Student: The target is SecD, a preprotein translocase subunit from Pararhizobium mangrovi, or possibly one domain of it. Its site combines largely hydrophobic helices with an exposed strand.

Target sequence: MTDKQAPQRPEDVLPDGIDRIKIDGVAIRKGTVAAFVRNAIEWRNPATDGAHRQTLEREMTEAMPALRALGLFEVFDLRDQHLNTALDGCKE

Starting minibinder, our first baseline: MKERTLRIIRFVIKELKSEFKKDKNVKISLEEDKDGVSLVVERDGSVLTLSAPLKLKDPTKEIVERAKEFLKEN

This is the structural model for those sequences.
């Protein structure tokens, strides 16, 4: 049983390390896209167990509002429909 | 719309290169086909593909060439 609860809120970021990058007037934290991609590729790894997979889904879901505001998915589609379904949230 | 698309593509490529610069197990590449360009991230045999399904036309060819340039930056 591994319970790694690391809150990811703006106020948890060190003041000197806070970098926001603007694209077309949308501010996004530096590293947000990279973290999403890292979590997604780990999610696709067959060796990733179910508990870890759920953690990855949660973290990716938490990033979705920022990625949508950036317009990431106006340009890119994820080529994994199971992942797309998982990230479409709790719509069951 | 073309310029915003290129800025987003450049930002994504730059973020991935910066994050994975220290990780020798990660490969980032571009694949193109008649319908657009895909950013392919591979790590230890696992592959994530981000597809930009753009129609192949002059703007599409420019987008592909500019994305290749972004991948080579730094």
């Amino acid at each position: 049983m591994t319970d790694k609860q690391a809150p990811q809120r703006p106020e948890d970021v060190l003041p000197d390390g806070i970098d926001r990058i603007k694209i077309d007037g949308v501010a996004i934290r530096k590293g947000t896209v990279a973290a999403f991609v890292r979590n997604a590729i780990e999610w696709r790894n067959p060796a990733t167990d179910g508990a870890h997979r759920q953690t990855l889904e949660r973290e990716m879901t938490e990033a979705m509002p920022a990625l949508r505001a950036l317009g990431l998915f106006e340009v890119f589609d994820l080529r994994d429909q199971h992942l797309n379904t998982a990230l479409d949230g709790c719509k069951e | 719309m073309k310029e915003r698309t290129l800025r987003i593509i450049r930002f994504v490529i730059k973020e991935l290169k910066s994050e994975f610069k220290k990780d020798k197990n990660v490969k980032i590449s571009l694949e193109e086909d008649k319908d657009g360009v895909s950013l392919v991230v591979e790590r230890d045999g696992s592959v994530l593909t981000l597809s930009a399904p753009l129609k192949l036309k002059d703007p599409t060819k420019e987008i592909v060439e500019r994305a290749k340039e972004f991948l080579k930056e730094n």

How do they meet?

Tutor: The binder's first helix lies against target Val33, Val75 and Phe76, while its third strand pairs with target Asp77 and Arg79. All structures and effects here are computed predictions, plausible but unverified by measurement.

Student: Does mutating the binder with p.Val12Asp + p.Ser51Thr make it stickier?

Tutor: No, it is predicted to be far less sticky, with no reliable placement. Binder Val12 normally rests against target Val33 and Phe76. Burying a charge there probably costs more than the conservative strand mutation.

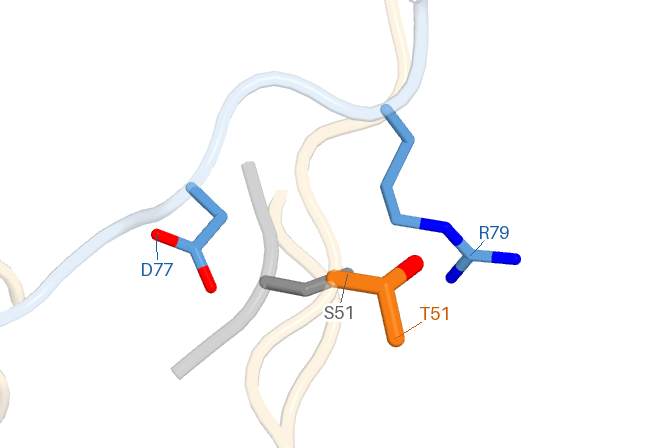
Binder p.Ser51Thr, overlaid on the baseline pose near target Asp77 and Arg79, with the old side chain gray, the new orange and target residues blue. Dashes in these pictures mark polar contacts in a single prediction; the discussion ignores those that don't recur across predictions.

Student: Does p.Ile8Gln + p.Val41Phe + p.Arg43Ile leave affinity intact?

Tutor: No, predicted affinity drops sharply. Binder position 8 trades packing against target Gly71 and Val75 for a hydrogen bond to Leu70's backbone, perhaps a poor exchange. Binder Phe41 loses target Ile41, although binder Ile43 reaches it.

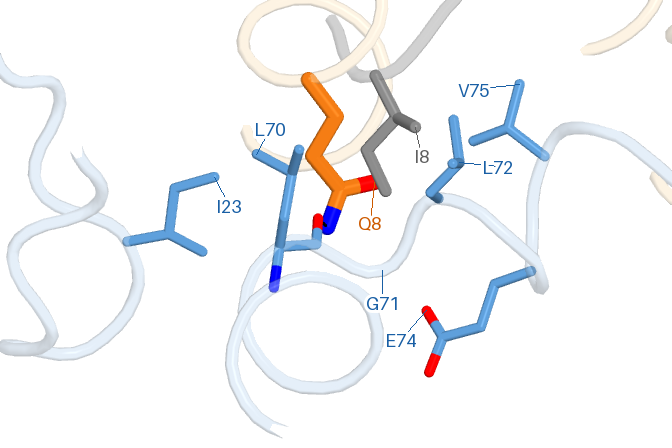
Binder p.Ile8Gln near target Leu70, Gly71 and Val75.

Student: Does p.Phe11Arg + p.Ser46Ala + p.Leu48Met bind less well than the baseline?

Tutor: Yes, less well in the model. Binder Phe11 fills a hydrophobic patch including target Ile21, Ile28 and Leu70; charged arginine keeps only Leu70, a likely cost. Binder Met48 retains leucine's contacts.

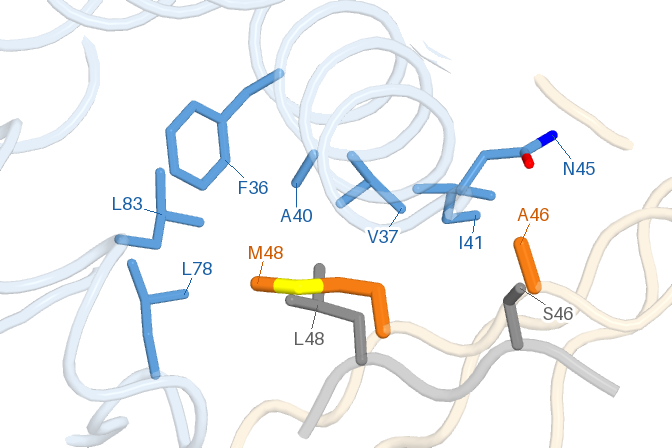
Binder p.Leu48Met + p.Ser46Ala near target Val37, Ile41 and Asn45.

Student: Does p.Val12Leu + p.Leu39Trp + p.Thr49Trp make the binder stickier?

Tutor: No, the prediction is less sticky. Binder position 49 loses its backbone pairing with target Arg79, and the binder shifts, possibly to accommodate the added bulk.

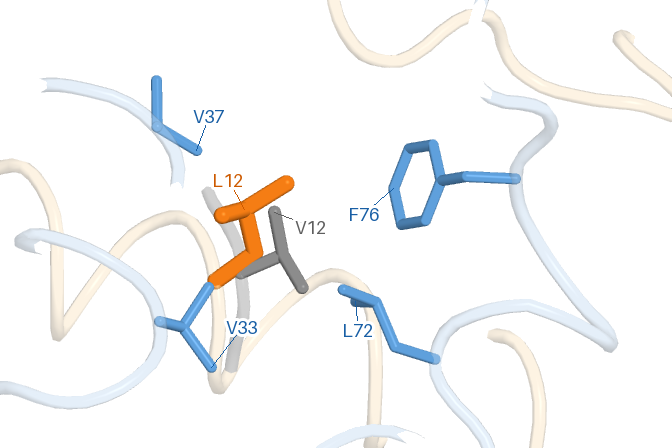
Binder p.Val12Leu near target Val33 and Phe76.

Student: Does affinity survive p.Glu19Asp + p.Arg43Ser?

Tutor: Yes, predicted affinity is intact. Binder Asp19 stays against target Ala34 and adds a salt bridge to Arg38, without evident benefit. Binder position 43 hardly reaches the target either way.

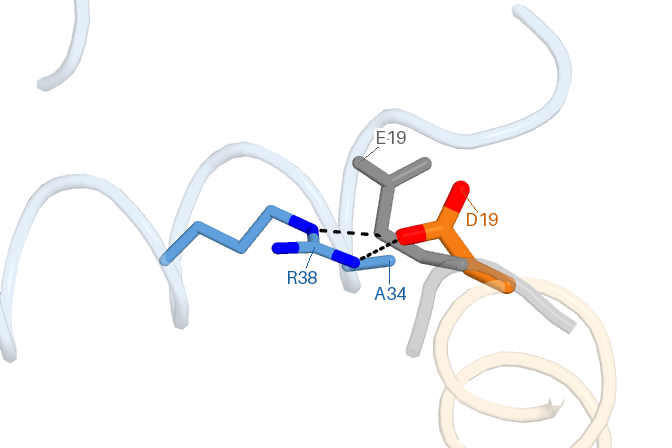
Binder p.Glu19Asp near target Ala34 and Arg38.

Student: Does the p.Ile9Leu + p.Val41Leu variant bind less well?

Tutor: No, about as well, by prediction. The leucines give up target Val75 and Ile41 but keep Phe76 and Val37, apparently preserving enough hydrophobic contact.

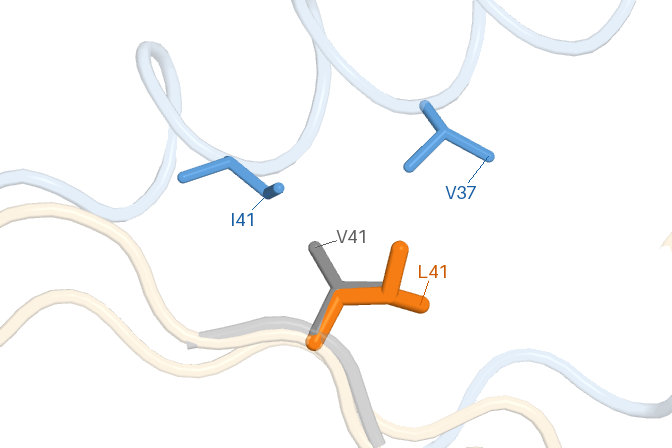
Binder p.Val41Leu near target Val37 and Ile41.

Student: Is the binder stickier with p.Ile9Pro + p.Leu50Arg?

Tutor: No, far less sticky in the model, which finds no convincing complex. Proline may disrupt the helix, while arginine brings charge where leucine met target Phe76 and Leu78.

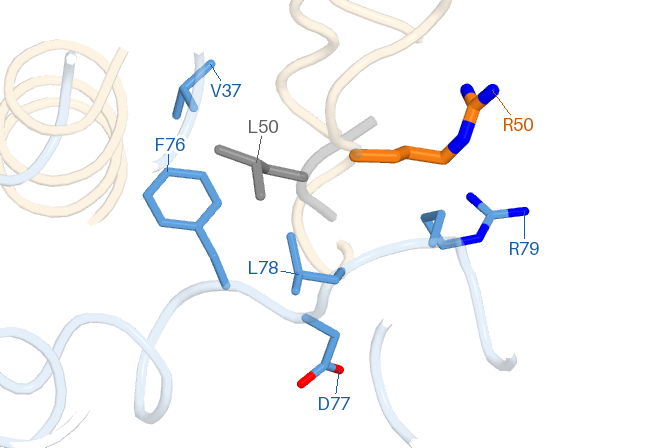
Binder p.Leu50Arg, overlaid on the baseline pose near target Phe76 and Leu78.

Student: Does p.Ile8Leu + p.Leu16Gly + p.Leu48His preserve affinity?

Tutor: No, predicted affinity falls steeply, and placement is uncertain. Glycine removes a helix side chain covering target Ala34 and Val37, and histidine brings polarity toward target Ile41. Either could hurt.

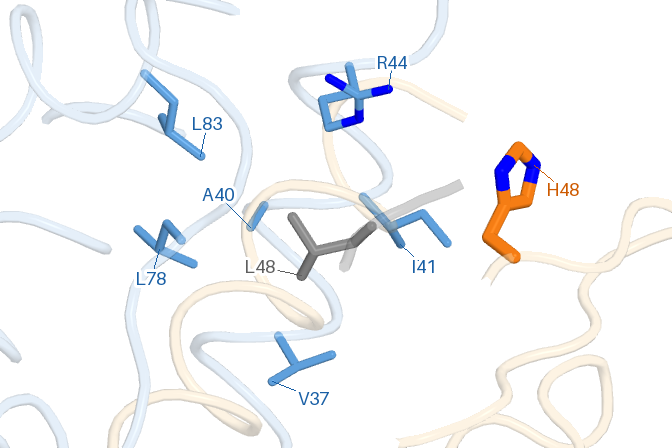
Binder p.Leu48His, overlaid on the baseline pose near target Val37, Ala40 and Ile41.

Student: Does p.Val37Pro + p.Leu50Ile bind less well?

Tutor: Yes, far less well by prediction, with no dependable arrangement. Binder Val37 has no lasting target contact, so proline may damage the binder's own sheet, though isoleucine could also fit poorly.

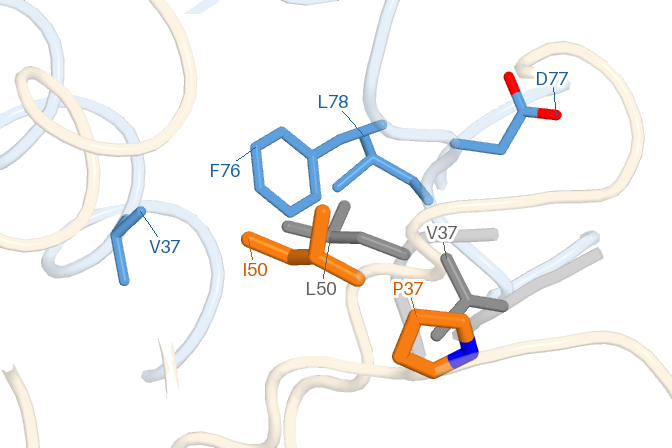
Binder p.Leu50Ile + p.Val37Pro with target Phe76 and Leu78.

Student: Does p.Leu39Phe + p.Val41Trp + p.Ser51Tyr make it stickier?

Tutor: No, less sticky, as modelled. Binder Phe39 gains packing against target Phe76, but the tryptophan loses target Ile41, and the tyrosine loses serine's hydrogen bond to target Arg79. These rings may be too bulky together.

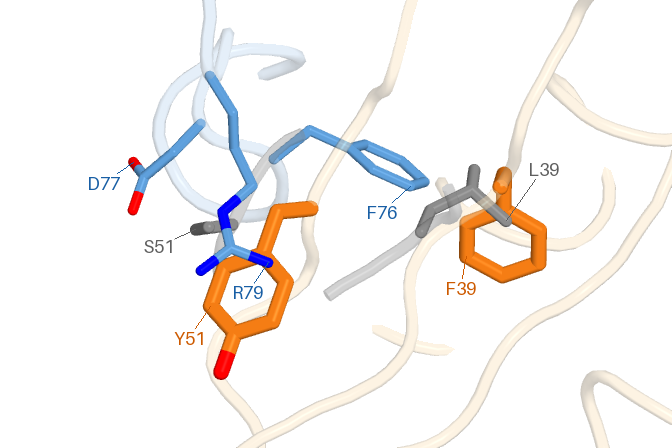
Binder p.Ser51Tyr + p.Leu39Phe near target Phe76, Asp77 and Arg79.

Student: Does p.Ile9Phe + p.Ser38Asp + p.Arg43Phe leave affinity intact?

Tutor: Yes, computed affinity holds. Binder Phe9 still covers target Val75 and Phe76. The aspartate forms a salt bridge with target Arg79, perhaps offset by lost packing along the binder's third strand.

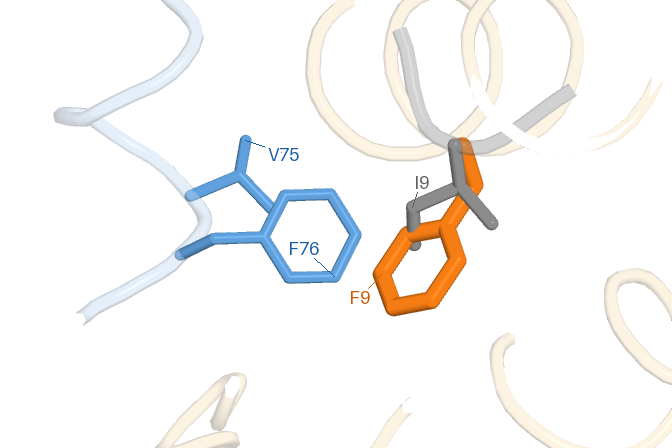
Binder p.Ile9Phe near target Val75 and Phe76.

Student: Does p.Ala52Leu + p.Pro53Arg bind less well than the baseline?

Tutor: No, it is predicted to bind better, and becomes the baseline. The strand pairing slides: binder Arg53 replaces Ser51 opposite target Asp77, and binder Leu52 covers target Phe76 and Leu78. Unlike proline, arginine can donate a backbone hydrogen bond, which may help despite the like charge of nearby target Arg79. Neither mutation is tested alone.

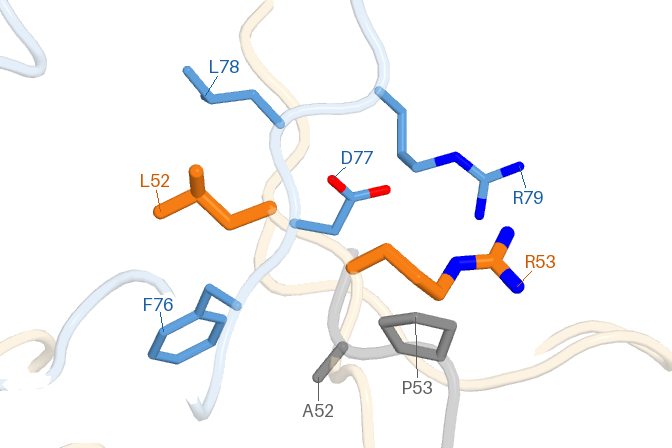
Binder p.Ala52Leu + p.Pro53Arg near target Phe76 through Arg79, with the old binder overlaid on the new pose.

Student: Does p.Thr5Ile + p.Phe11Tyr + p.Val12Tyr make this baseline stickier?

Tutor: No, far less sticky by prediction. Binder Tyr12 gains contacts, but binder Glu15 loses hydrogen bonds to the backbone of target Val33 and Ala34. The large ring plausibly disturbs the helix's seating.

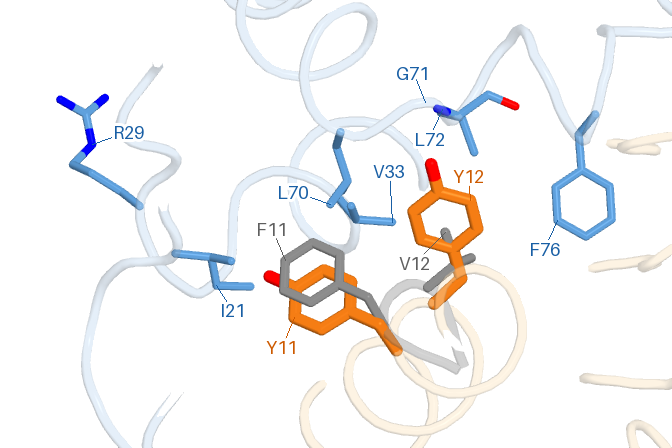
Binder p.Phe11Tyr + p.Val12Tyr near target Ile21, Val33 and Leu72.

Student: Is affinity intact after p.Arg4Lys + p.Thr49Pro + p.Ser51Ala?

Tutor: Yes, predicted affinity is about unchanged. The lysine keeps a salt bridge to target Glu74, though not Asp24. Binder Ala51 takes over Thr49's backbone hydrogen bond to target Arg44, possibly compensating for the proline.

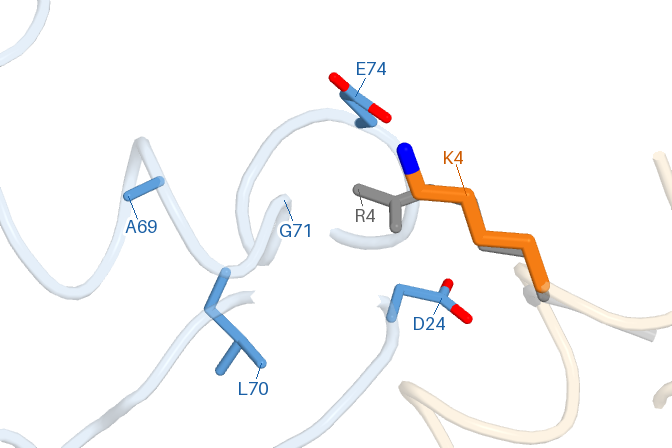
Binder p.Arg4Lys near target Asp24 and Glu74.

Student: Does p.Phe11Ile + p.Val12Trp + p.Leu50Phe bind less well?

Tutor: Yes, less well in the model. The new rings touch more of the target, but binder Glu15 loses contacts with target Gly31 and Thr32, again suggesting crowding at binder position 12.

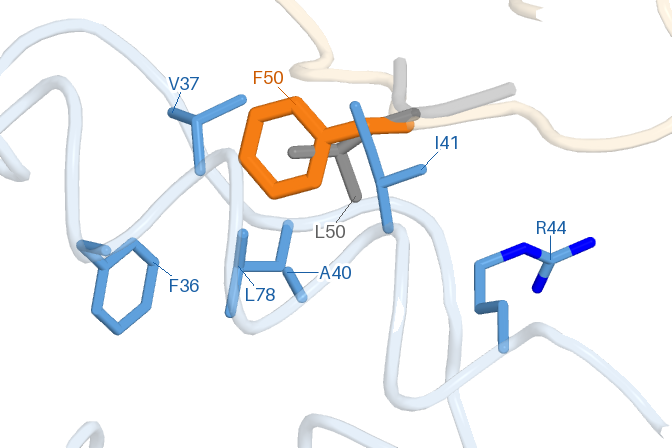
Binder p.Leu50Phe near target Phe36, Ile41 and Leu78.

Student: Does p.Phe11Leu + p.Phe20Leu + p.Leu48Phe make it stickier?

Tutor: No, about equally sticky, as computed. The binder shifts, and its Phe48 spreads across target Val37, Ala40 and Leu83, while its Leu20 and Leu50 lose contacts. Gains and losses seem to cancel.

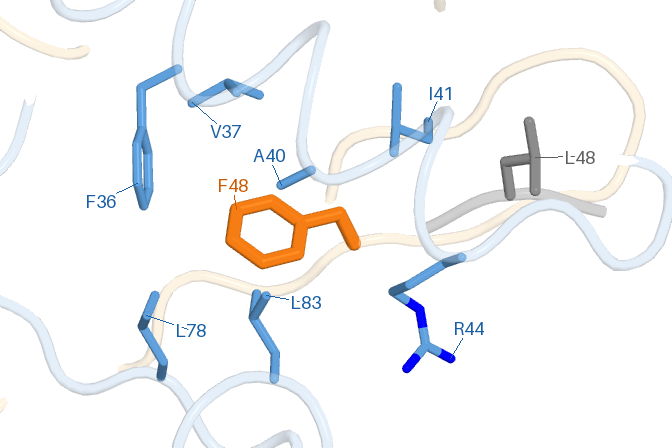
Binder p.Leu48Phe near target Val37, Ala40 and Leu83, with the old binder overlaid on the new pose.

Student: Does p.Glu15Asp + p.Glu19Gly + p.Ser51Glu leave affinity intact?

Tutor: Predicted affinity actually increases, making this the baseline. Binder position 51, previously only grazing the target, gains backbone pairing and a salt bridge with target Arg79. The shorter binder Asp15 keeps glutamate's hydrogen bonds, while the glycine trades a salt bridge with target Arg38 for a backbone hydrogen bond. Charge matching at Arg79 may help, but no mutation is isolated.

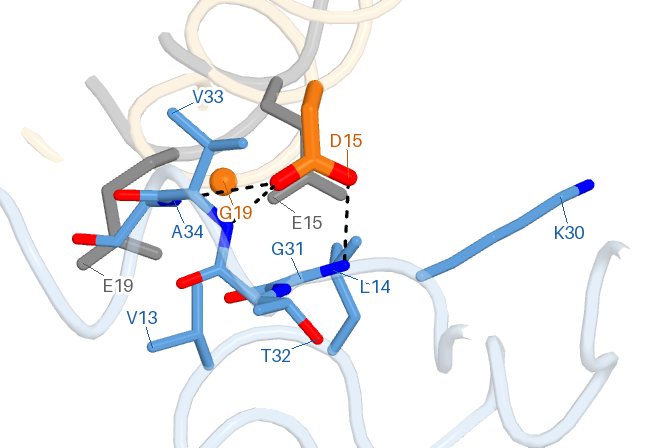
Binder p.Glu15Asp + p.Glu19Gly near target Gly31 through Ala34.

Student: Does p.Thr5Ile + p.Phe11Tyr + p.Thr49Ile bind less well than that?

Tutor: No, about as well, by prediction. The isoleucines preserve contacts with target Val75 and Arg44, and the tyrosine keeps target Ile21 and Leu70 while losing Ile28 and Val33. This implicates p.Val12Tyr in the earlier drop, although the baseline differs.

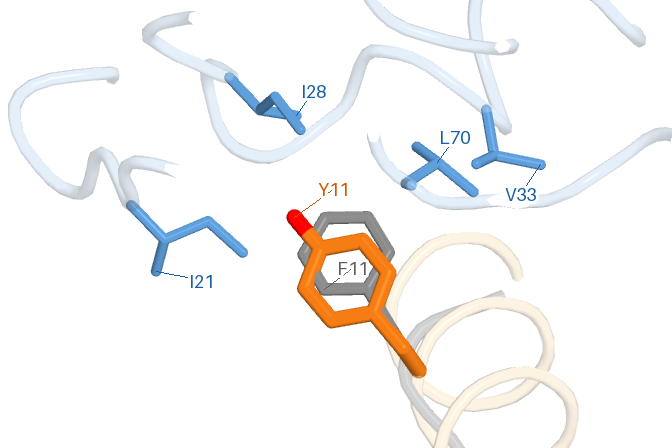
Binder p.Phe11Tyr near target Ile21, Ile28, Val33 and Leu70.

Student: Does p.Arg43Tyr + p.Leu48Asn + p.Arg53Asp preserve affinity?

Tutor: Yes, modelled affinity is intact. Binder Asp53 replaces a like-charge encounter with a salt bridge to target Arg79. However, the asparagine loses leucine's packing and the tyrosine gives up a salt bridge to target Glu42, perhaps cancelling any gain.

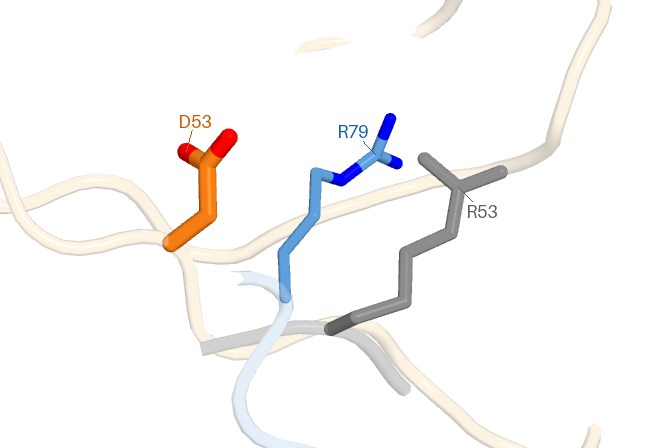
Binder p.Arg53Asp near target Arg79, with the old binder overlaid on the new pose.

Student: Which design comes out best overall?

Tutor: The one carrying p.Glu15Asp + p.Glu19Gly + p.Ser51Glu + p.Ala52Leu + p.Pro53Arg. It is predicted to bind better than the start, with a confidently modelled interface.

Its sequence: MKERTLRIIRFVIKDLKSGFKKDKNVKISLEEDKDGVSLVVERDGSVLTLELRLKLKDPTKEIVERAKEFLKEN

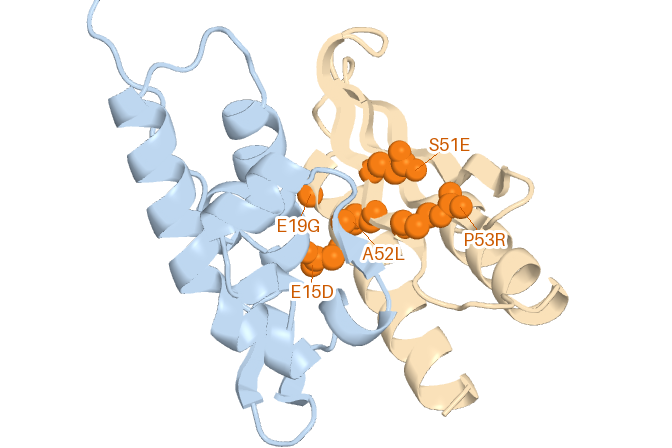
The final complex, with the target pale blue, the binder pale orange and mutated side chains as orange spheres.

Student: So what does this target want from a binder?

Tutor: On the binder's helix, the predictions favor hydrophobic side chains at 8, 9, 11 and 16, with some latitude at 9 and 11. They favor compact valine at 12, and an acid at 15 to hydrogen-bond with the backbone of target Gly31 through Ala34.

On the binder's third strand, they favor leucines at 50 and 52 against target Leu78, glutamate at 51 facing target Arg79, and a residue capable of backbone pairing at 53.

They disfavor variants that put charge into hydrophobic patches, enlarge binder position 12, or place proline at binder positions 9 or 37. Because the mutations come in groups, these preferences remain inferences.